# Minibinder variants against an Actinomycetospora anti-sigma factor antagonist

The binder covered a mostly helical surface of an anti-sigma factor antagonist from Actinomycetospora, where leucines, a valine and a threonine lay among positively charged arginines.

Target sequence, possibly one domain of the protein: MADLTISTEHAGDEVVVAVGGDLDYDSHTRLEAAIDAALHSAVGGSPGGLVLDLAAVTYCDSCGLRVLLGAHRRATEVGATFALRGAHGQPARALRLTGLDQVFG

Starting binder, 92 residues: MSKKFAEETLEVIKKMSKEDRKLMLSFFLALKDFAEDYSKEATNKYIDILVDQLEKDGYNEIAEIIKKYAKKMTLEELKEEAKEIIEYLENN

This is the structural model for those sequences.
């Protein structure tokens, strides 16, 4: 499997989590943990926005899609905006075919 | 709706290719997560998006079944029947 990479950057009121590799059964727990940490790392609690940068993601199955939907739910619960960016190839197709690209905005 | 949603859905799914079944698994997992974690209003909004996408991609039989039943069902009923569909897809 491709090595999962995760990096987190704070940019003003937003936190950007850049993800690379495969989003699947083997990798989802590490991403879930990173998202939770990002949502709780800002001064005063949670950030105003969470951005997941998927430009380096090469594969995303149903487990990966569930992680993305869970991230949307958790950001919403804390009042943060949620956005995906950079998805292409198979991951972008998976989002389009499920309609989740329209859910995430 | 005594499980008619799941029954009709599975009749269509059993005729699908393995690749189409993988796509259906992703759809019903998302729908179940909505029914578990979101309000009925938000879940119904996703149902509208899902139906539109299914129609655009040529999955009209599934789209018709979802339109017929899903918005009339409670979140509990949606969750339970989606779970049944998911279990079939995971084992077949």
């Amino acid at each position: 499997m491709a090595d999962l990479t995760i990096s987190t950057e704070h940019a003003g009121d937003e936190v950007v989590v850049a993800v690379g590799g495969d989003l699947d059964y083997d990798s989802h727990t590490r991403l879930e943990a990173a998202i939770d940490a990002a949502l709780h790392s800002a001064v005063g609690g949670s950030p105003g926005g969470l951005v997941l940068d998927l430009a380096a993601v090469t594969y995303c199955d149903s487990c990966g899609l569930r992680v993305l939907l869970g991230a949307h739910r958790r950001a919403t619960e804390v009042g943060a905006t949620f956005a995906l960016r950079g998805a292409h190839g198979q991951p972008a197709r998976a989002l389009r075919l499920t309609g989740l690209d329209q859910v995430f905005g | 709706m005594s499980k008619k949603f799941a029954e009709e859905t599975l009749e269509v799914i059993k005729k699908m290719s393995k690749e189409d079944r993988k796509l259906m698994l992703s759809f019903f997992l998302a729908l179940k997560d909505f029914a578990e974690d979101y309000s009925k209003e938000a879940t119904n909004k996703y149902i509208d998006i899902l139906v539109d996408q299914l129609e655009k991609d040529g999955y009209n039989e599934i789209a018709e079944i979802i339109k017929k039943y899903a918005k009339k069902m409670t979140l509990e009923e949606l969750k339970e029947e989606a779970k049944e569909i998911i279990e079939y897809l995971e084992n077949n």

Nothing was tested in the laboratory: all structures and effects on binding were a model's predictions.

The binder's second helix and the following loop ran past target Leu97, Arg66, Leu69 and Arg73, while its third helix covered the target from Arg96 to Val103. Each step made one or more replacements in the incumbent, the best binder up to that point.

## Step 1: Asp33Gln

Asp33Gln, in the second helix, left predicted affinity about the same and was not kept. Aspartate had formed a salt bridge with target Arg66. Glutamine instead lay against target Arg66 and Leu69, while binder Leu29 lost touch with Arg66. The new packing may have offset the lost charge pair.

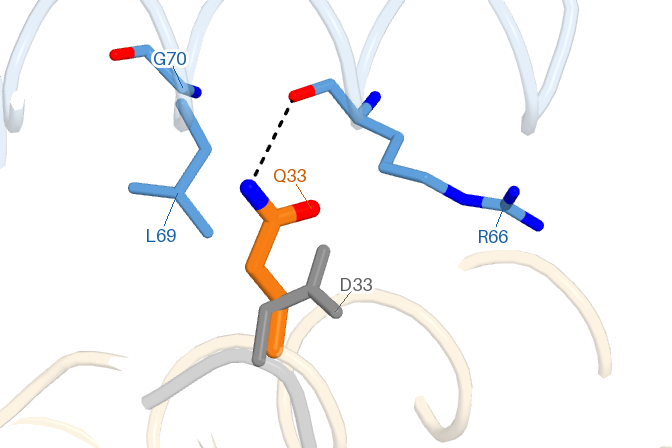
Asp33Gln, with the old side chain gray, the new one orange, and target Arg66, Leu69 and Gly70 blue. In every panel, a dashed line is a polar contact in that particular model; the text counts only contacts that most of the models share.

## Step 2: Ile49Arg

Ile49Arg, in the third helix, made the modelled interaction much weaker. Isoleucine had rested on target Gly99 and Gln102, and the variant could not be placed reliably. A long, charged side chain probably fitted poorly so near the target's loop.

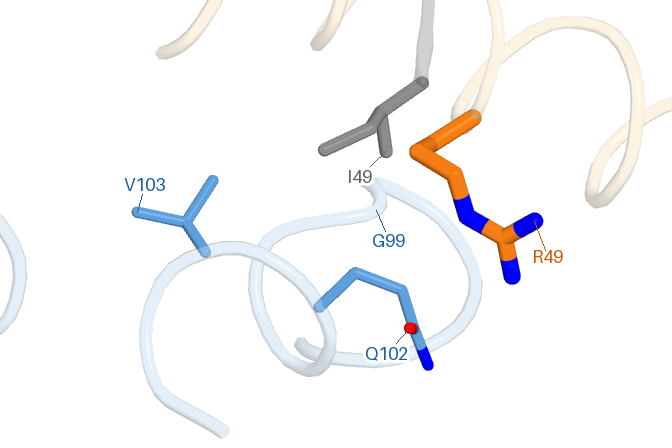
Ile49Arg beside target Gly99, Gln102 and Val103.

## Step 3: Leu29Asp

With Leu29Asp in the second helix, predicted affinity was lower. Leucine had leaned on target Arg66. Although an acid might seem a natural partner for arginine, the model found no convincing arrangement of the complex, leaving the cause uncertain.

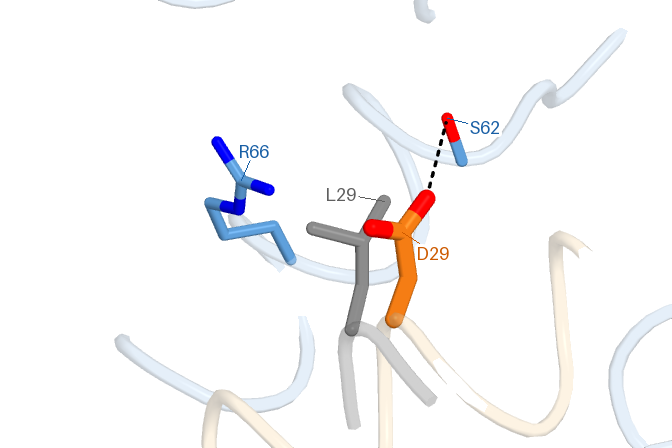
Leu29Asp near target Ser62 and Arg66.

## Step 4: Leu29Asp and Gln53Tyr

Combining Leu29Asp with Gln53Tyr was predicted to diminish binding sharply. In the incumbent, Leu29 touched target Arg66, and third-helix Gln53 touched target Arg96 and Leu97. The variant had no dependable pose. Since the loss exceeded that from Leu29Asp alone, the bulky tyrosine probably added a penalty.

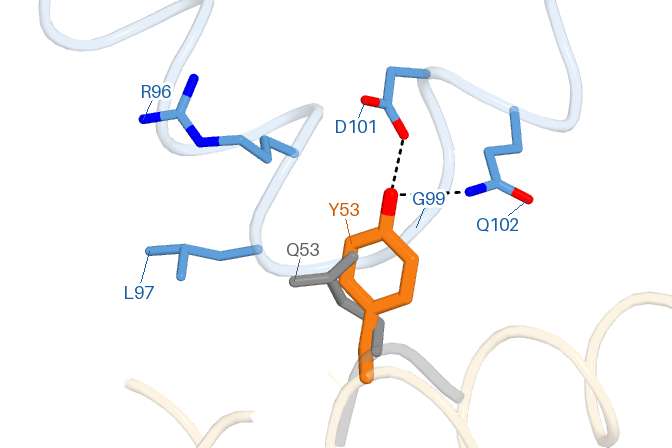
Gln53Tyr among target Arg96, Leu97, Gly99 and Gln102.

## Step 5: Tyr38Phe

Tyr38Phe, in the loop, made the design less likely to bind, by the model. Tyrosine had contacted target Leu69, His72 and Arg73, hydrogen bonding to His72 and the Arg73 backbone. Removing its hydroxyl may have cost an anchor in this version of the binder, though the variant's placement was too uncertain to tell.

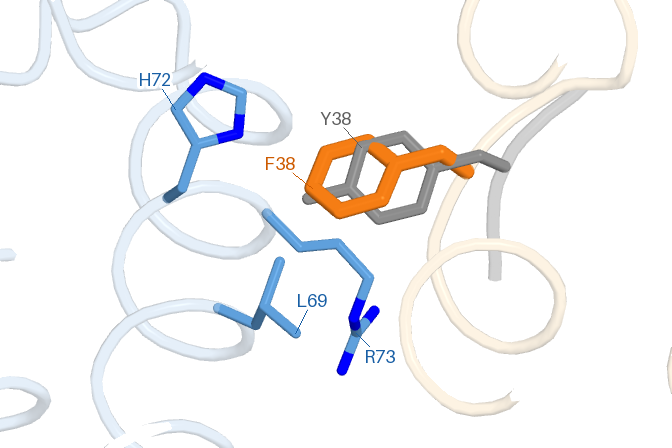
Tyr38Phe beside target Leu69, His72 and Arg73.

## Step 6: Ile49Trp

Ile49Trp was inferior by the score. No trustworthy pose showed what became of isoleucine's contacts with target Gly99 and Gln102. Together with the arginine result, this suggested limited room for large side chains, whether charged or aromatic.

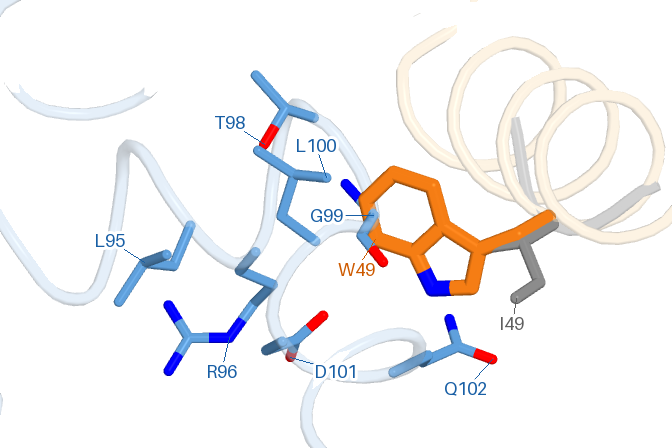
Ile49Trp laid onto the incumbent's pose, near target Thr98, Gly99 and Gln102.

## Step 7: Phe27Leu

Phe27Leu, in the second helix, strengthened the modelled interaction and gave a new incumbent. Phenylalanine had pressed against target Leu97 and Thr98, whereas leucine only grazed Thr98. Elsewhere, binder Asp57 gained a salt bridge with target Arg96 and contact with Leu97. Removing the ring may have let neighbouring parts of the binder settle closer.

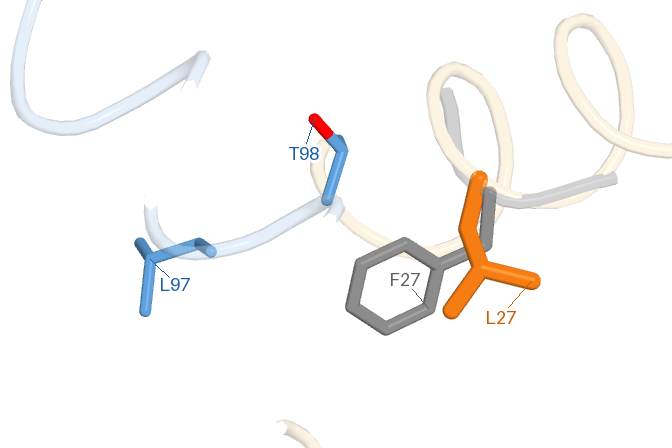
Phe27Leu next to target Leu97 and Thr98.

## Step 8: Asp37Phe

Predicted affinity was higher with Asp37Phe, which was carried forward. At the end of the second helix, aspartate had touched target Arg73 and formed a salt bridge with it. Phenylalanine kept the contact without the charge. A ring can lie along arginine's flat head or aliphatic stem, which may have outweighed the salt bridge.

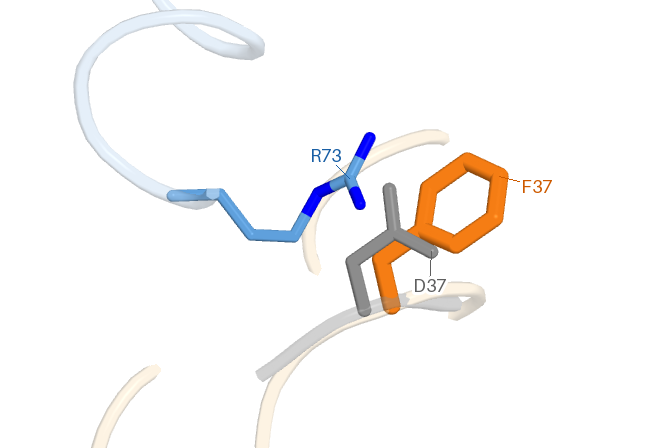
Asp37Phe alongside target Arg73.

## Step 9: Phe37Gln

Phe37Gln was far inferior by the score. Glutamine still touched target Arg73 and added a hydrogen bond to it, while binder Asp33 took over from Leu29 in packing against target Arg66. The hydrogen bond apparently could not substitute for a broad nonpolar surface.

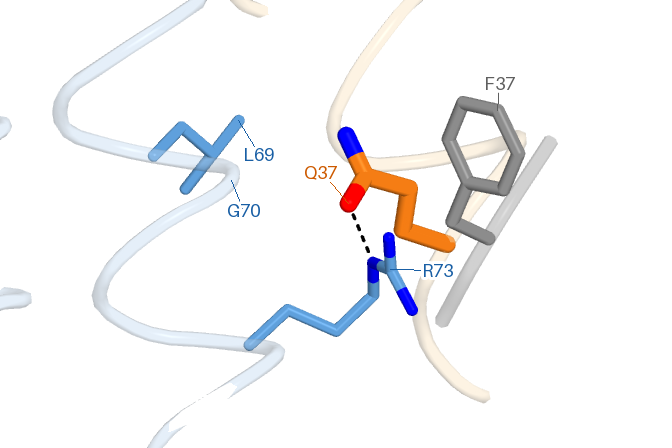
Phe37Gln near target Leu69, Gly70 and Arg73.

## Step 10: Leu23Lys

The modelled interaction became much weaker with Leu23Lys, in the second helix. Lysine preserved leucine's contact with target Leu97. Elsewhere, binder Leu29 shifted from target Arg66 to Ser62, binder Asp33 reached target Leu69, and binder Lys32 moved away from Arg66. A positive charge was plausibly unwelcome near the target's arginines, although no direct repulsion involving Lys23 appeared.

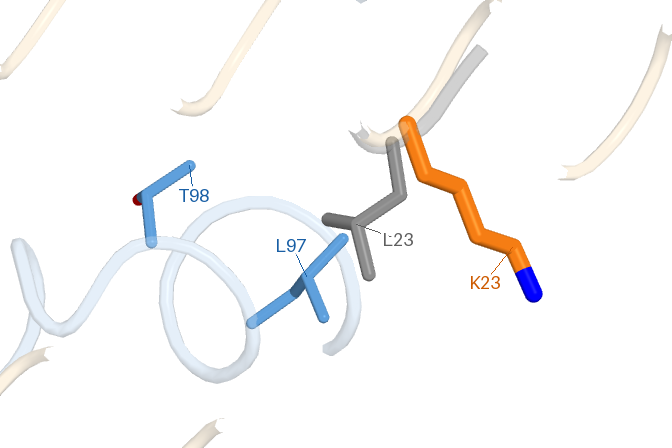
Leu23Lys beside target Leu97 and Thr98.

## Step 11: Leu27Val and Leu29Gly

Together, Leu27Val and Leu29Gly were predicted to boost binding, and both entered the incumbent. Valine met target Leu97 where leucine had only brushed Thr98, and glycine gave up the contact with target Arg66. Binder Ala30 now sat against target Thr98, while binder Asp33 packed against Arg66 and binder Glu36 formed a salt bridge with it. Smaller side chains may have seated the helix more snugly, but neither replacement could be credited alone.

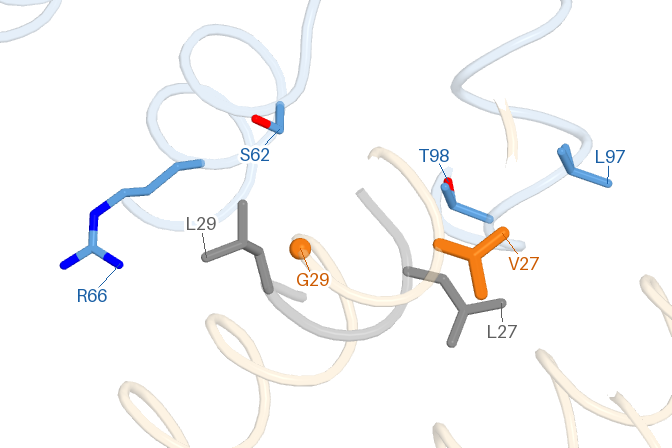
Leu27Val and Leu29Gly with target Ser62, Arg66, Leu97 and Thr98.

## Step 12: Tyr38Phe

Tried on this incumbent, Tyr38Phe left the modelled interaction essentially unchanged, and tyrosine stayed. Phenylalanine still touched target Arg73 but lost the Leu69 contact and the hydrogen bonds to His72 and the Arg73 backbone. The contrast with step 5 suggested that the hydroxyl's value depended on the surrounding interface.

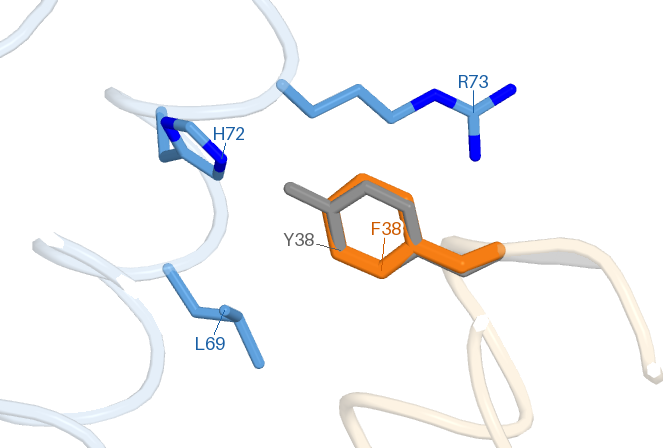
Tyr38Phe with target Leu69, His72 and Arg73.

## Step 13: Phe37Arg and Gln53Asn

Phe37Arg with Gln53Asn made binding far less likely, by the model. Phe37 had by now settled over target Arg66, Leu69 and Gly70. Arginine touched target Arg73 and hydrogen bonded to the Arg66 backbone, but brought its own positive charge near Arg66. Asparagine kept glutamine's contacts with target Leu97 and Gln102 but lost Arg96.

Among other shifts, binder Leu23 and Tyr59 reached target Arg93, and binder Tyr38 lost its bond to the Arg73 backbone. Repulsion and loss of the ring were plausible causes, but the replacements were not tested separately.

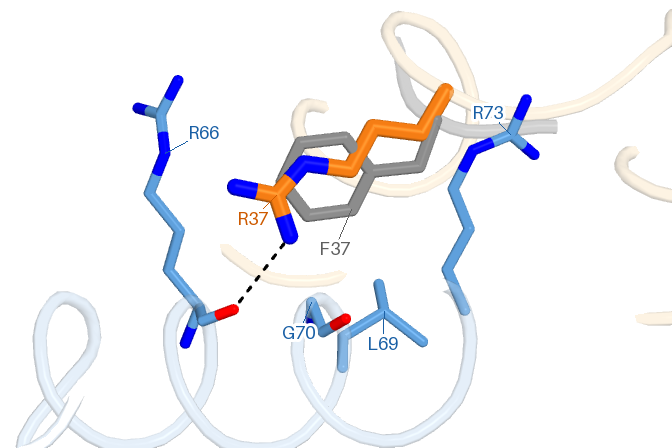
Phe37Arg among target Arg66, Leu69, Gly70 and Arg73.

## Step 14: Ala30Gly

Ala30Gly, in the second helix, lowered predicted affinity steeply. Alanine's methyl group had fitted against target Thr98, whereas glycine only skimmed target Leu69. The replacement probably left a gap, and glycine's flexibility may also have loosened a helix that already held Gly29.

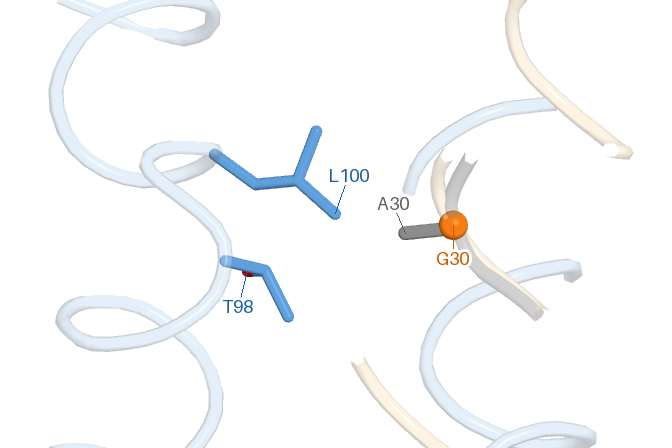
Ala30Gly near target Thr98 and Leu100.

## Step 15: Phe37Gln

On this incumbent, Phe37Gln was predicted to diminish binding. The ring's spread across target Arg66, Leu69 and Gly70 gave way to packing and hydrogen bonding with Arg73 alone. As in step 9, a polar side chain seemed a poor exchange for the ring.

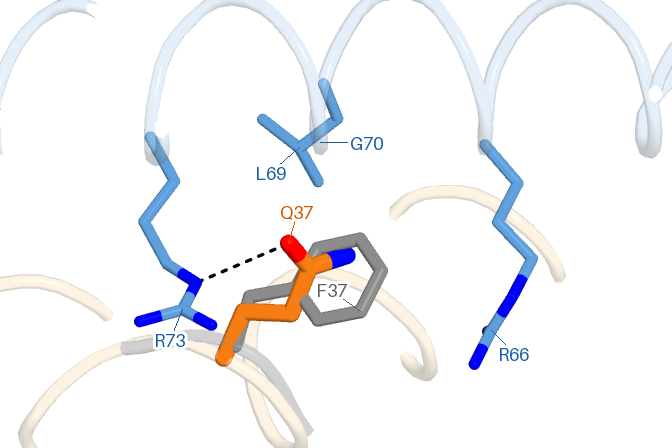
Phe37Gln beside target Arg66, Leu69, Gly70 and Arg73.

## Step 16: Leu23Asp

Leu23Asp was superior by the score and joined the incumbent. Aspartate retained the contact with target Leu97 and added a salt bridge to target Arg93. Leucine, lysine and aspartate all reached Leu97, so charge most likely separated them, with the acid complementing Arg93.

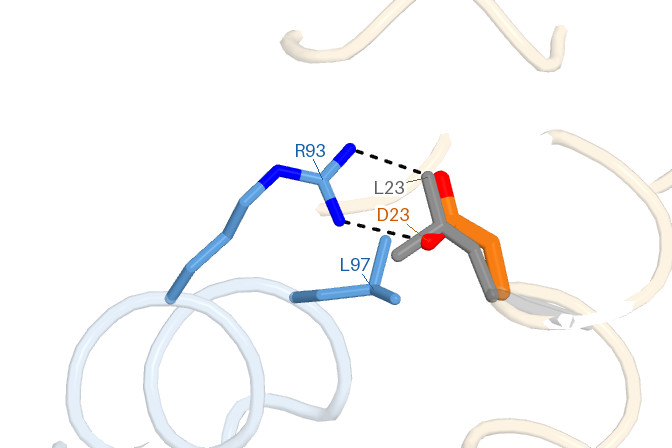
Leu23Asp next to target Arg93 and Leu97.

## Step 17: Asn44Asp

Predicted affinity hardly moved with Asn44Asp, which was not adopted. Neither side chain at this third-helix position made lasting contact with the target, so the added charge presumably had no partner.

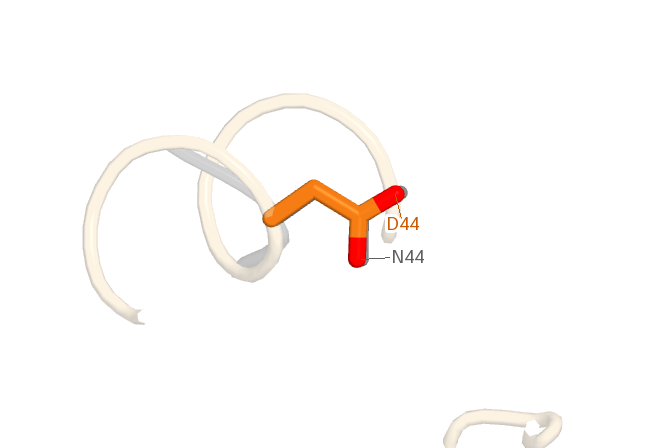
Asn44Asp, with no target residue near enough to be drawn.

## Step 18: Val27Phe

Val27Phe, restoring the starting residue, weakened the modelled interaction. The ring touched target Thr98 as well as valine's partner Leu97, but binder Tyr59 lost its own contact with Leu97. As step 7 had suggested, bulk here seemed to come at the expense of other binder residues.

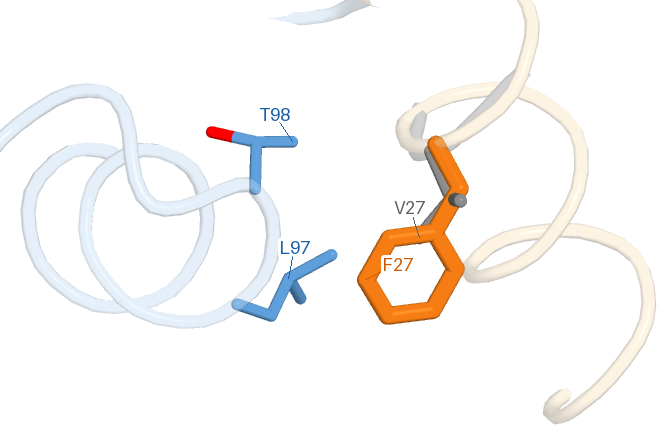
Val27Phe beside target Leu97 and Thr98.

## Step 19: Phe37Ile

With Phe37Ile, the model judged the design less likely to bind. Isoleucine kept contact with target Leu69 and Arg73 but no longer covered Arg66 or Gly70. New hydrogen bonds, from its backbone to Arg73 and from binder Gln53 to target Gln102, did not compensate. Hydrophobicity alone appeared insufficient without the ring's reach.

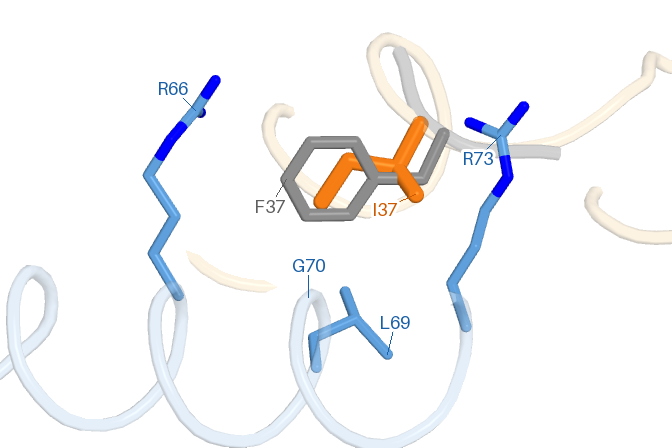
Phe37Ile among target Arg66, Leu69, Gly70 and Arg73.

## The resulting design

The best design was the incumbent from step 16, far superior to the start by the score and with a confidently predicted interface. Its net replacements were Leu23Asp, Phe27Val, Leu29Gly and Asp37Phe.

Final sequence: MSKKFAEETLEVIKKMSKEDRKDMLSVFGALKDFAEFYSKEATNKYIDILVDQLEKDGYNEIAEIIKKYAKKMTLEELKEEAKEIIEYLENN

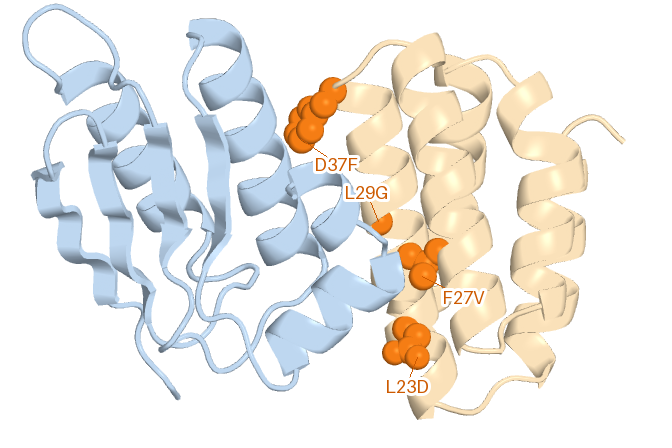
The whole final complex, with the target pale blue, the binder pale orange, and side chains that differ from the start as orange spheres.

## What this target wants from a binder

The predictions favored an aromatic ring at binder position 37, spanning target Arg66, Leu69, Gly70 and Arg73, and an acid at 23, facing target Arg93. Between them they favored modest side chains: valine or leucine at 27, and alanine at 30 against target Thr98. Glycine at 29 was supported only in combination with Val27.

Isoleucine was preferred at binder position 49, over target Gly99. Binder Phe34 and Tyr46 together covered target Leu69, Leu100 and Val103, while binder Glu36 and Asp57 paired with target Arg66 and Arg96 respectively, though none of these four was varied. Binder Asp33 tolerated glutamine, and tyrosine was the safer choice at 38.

The predictions disfavored lysine at 23, phenylalanine at 27, aspartate at 29, glycine at 30, arginine or tryptophan at 49, and every tested alternative to Phe37. Replacements of binder Gln53 appeared only in losing pairs, so its requirements remained open.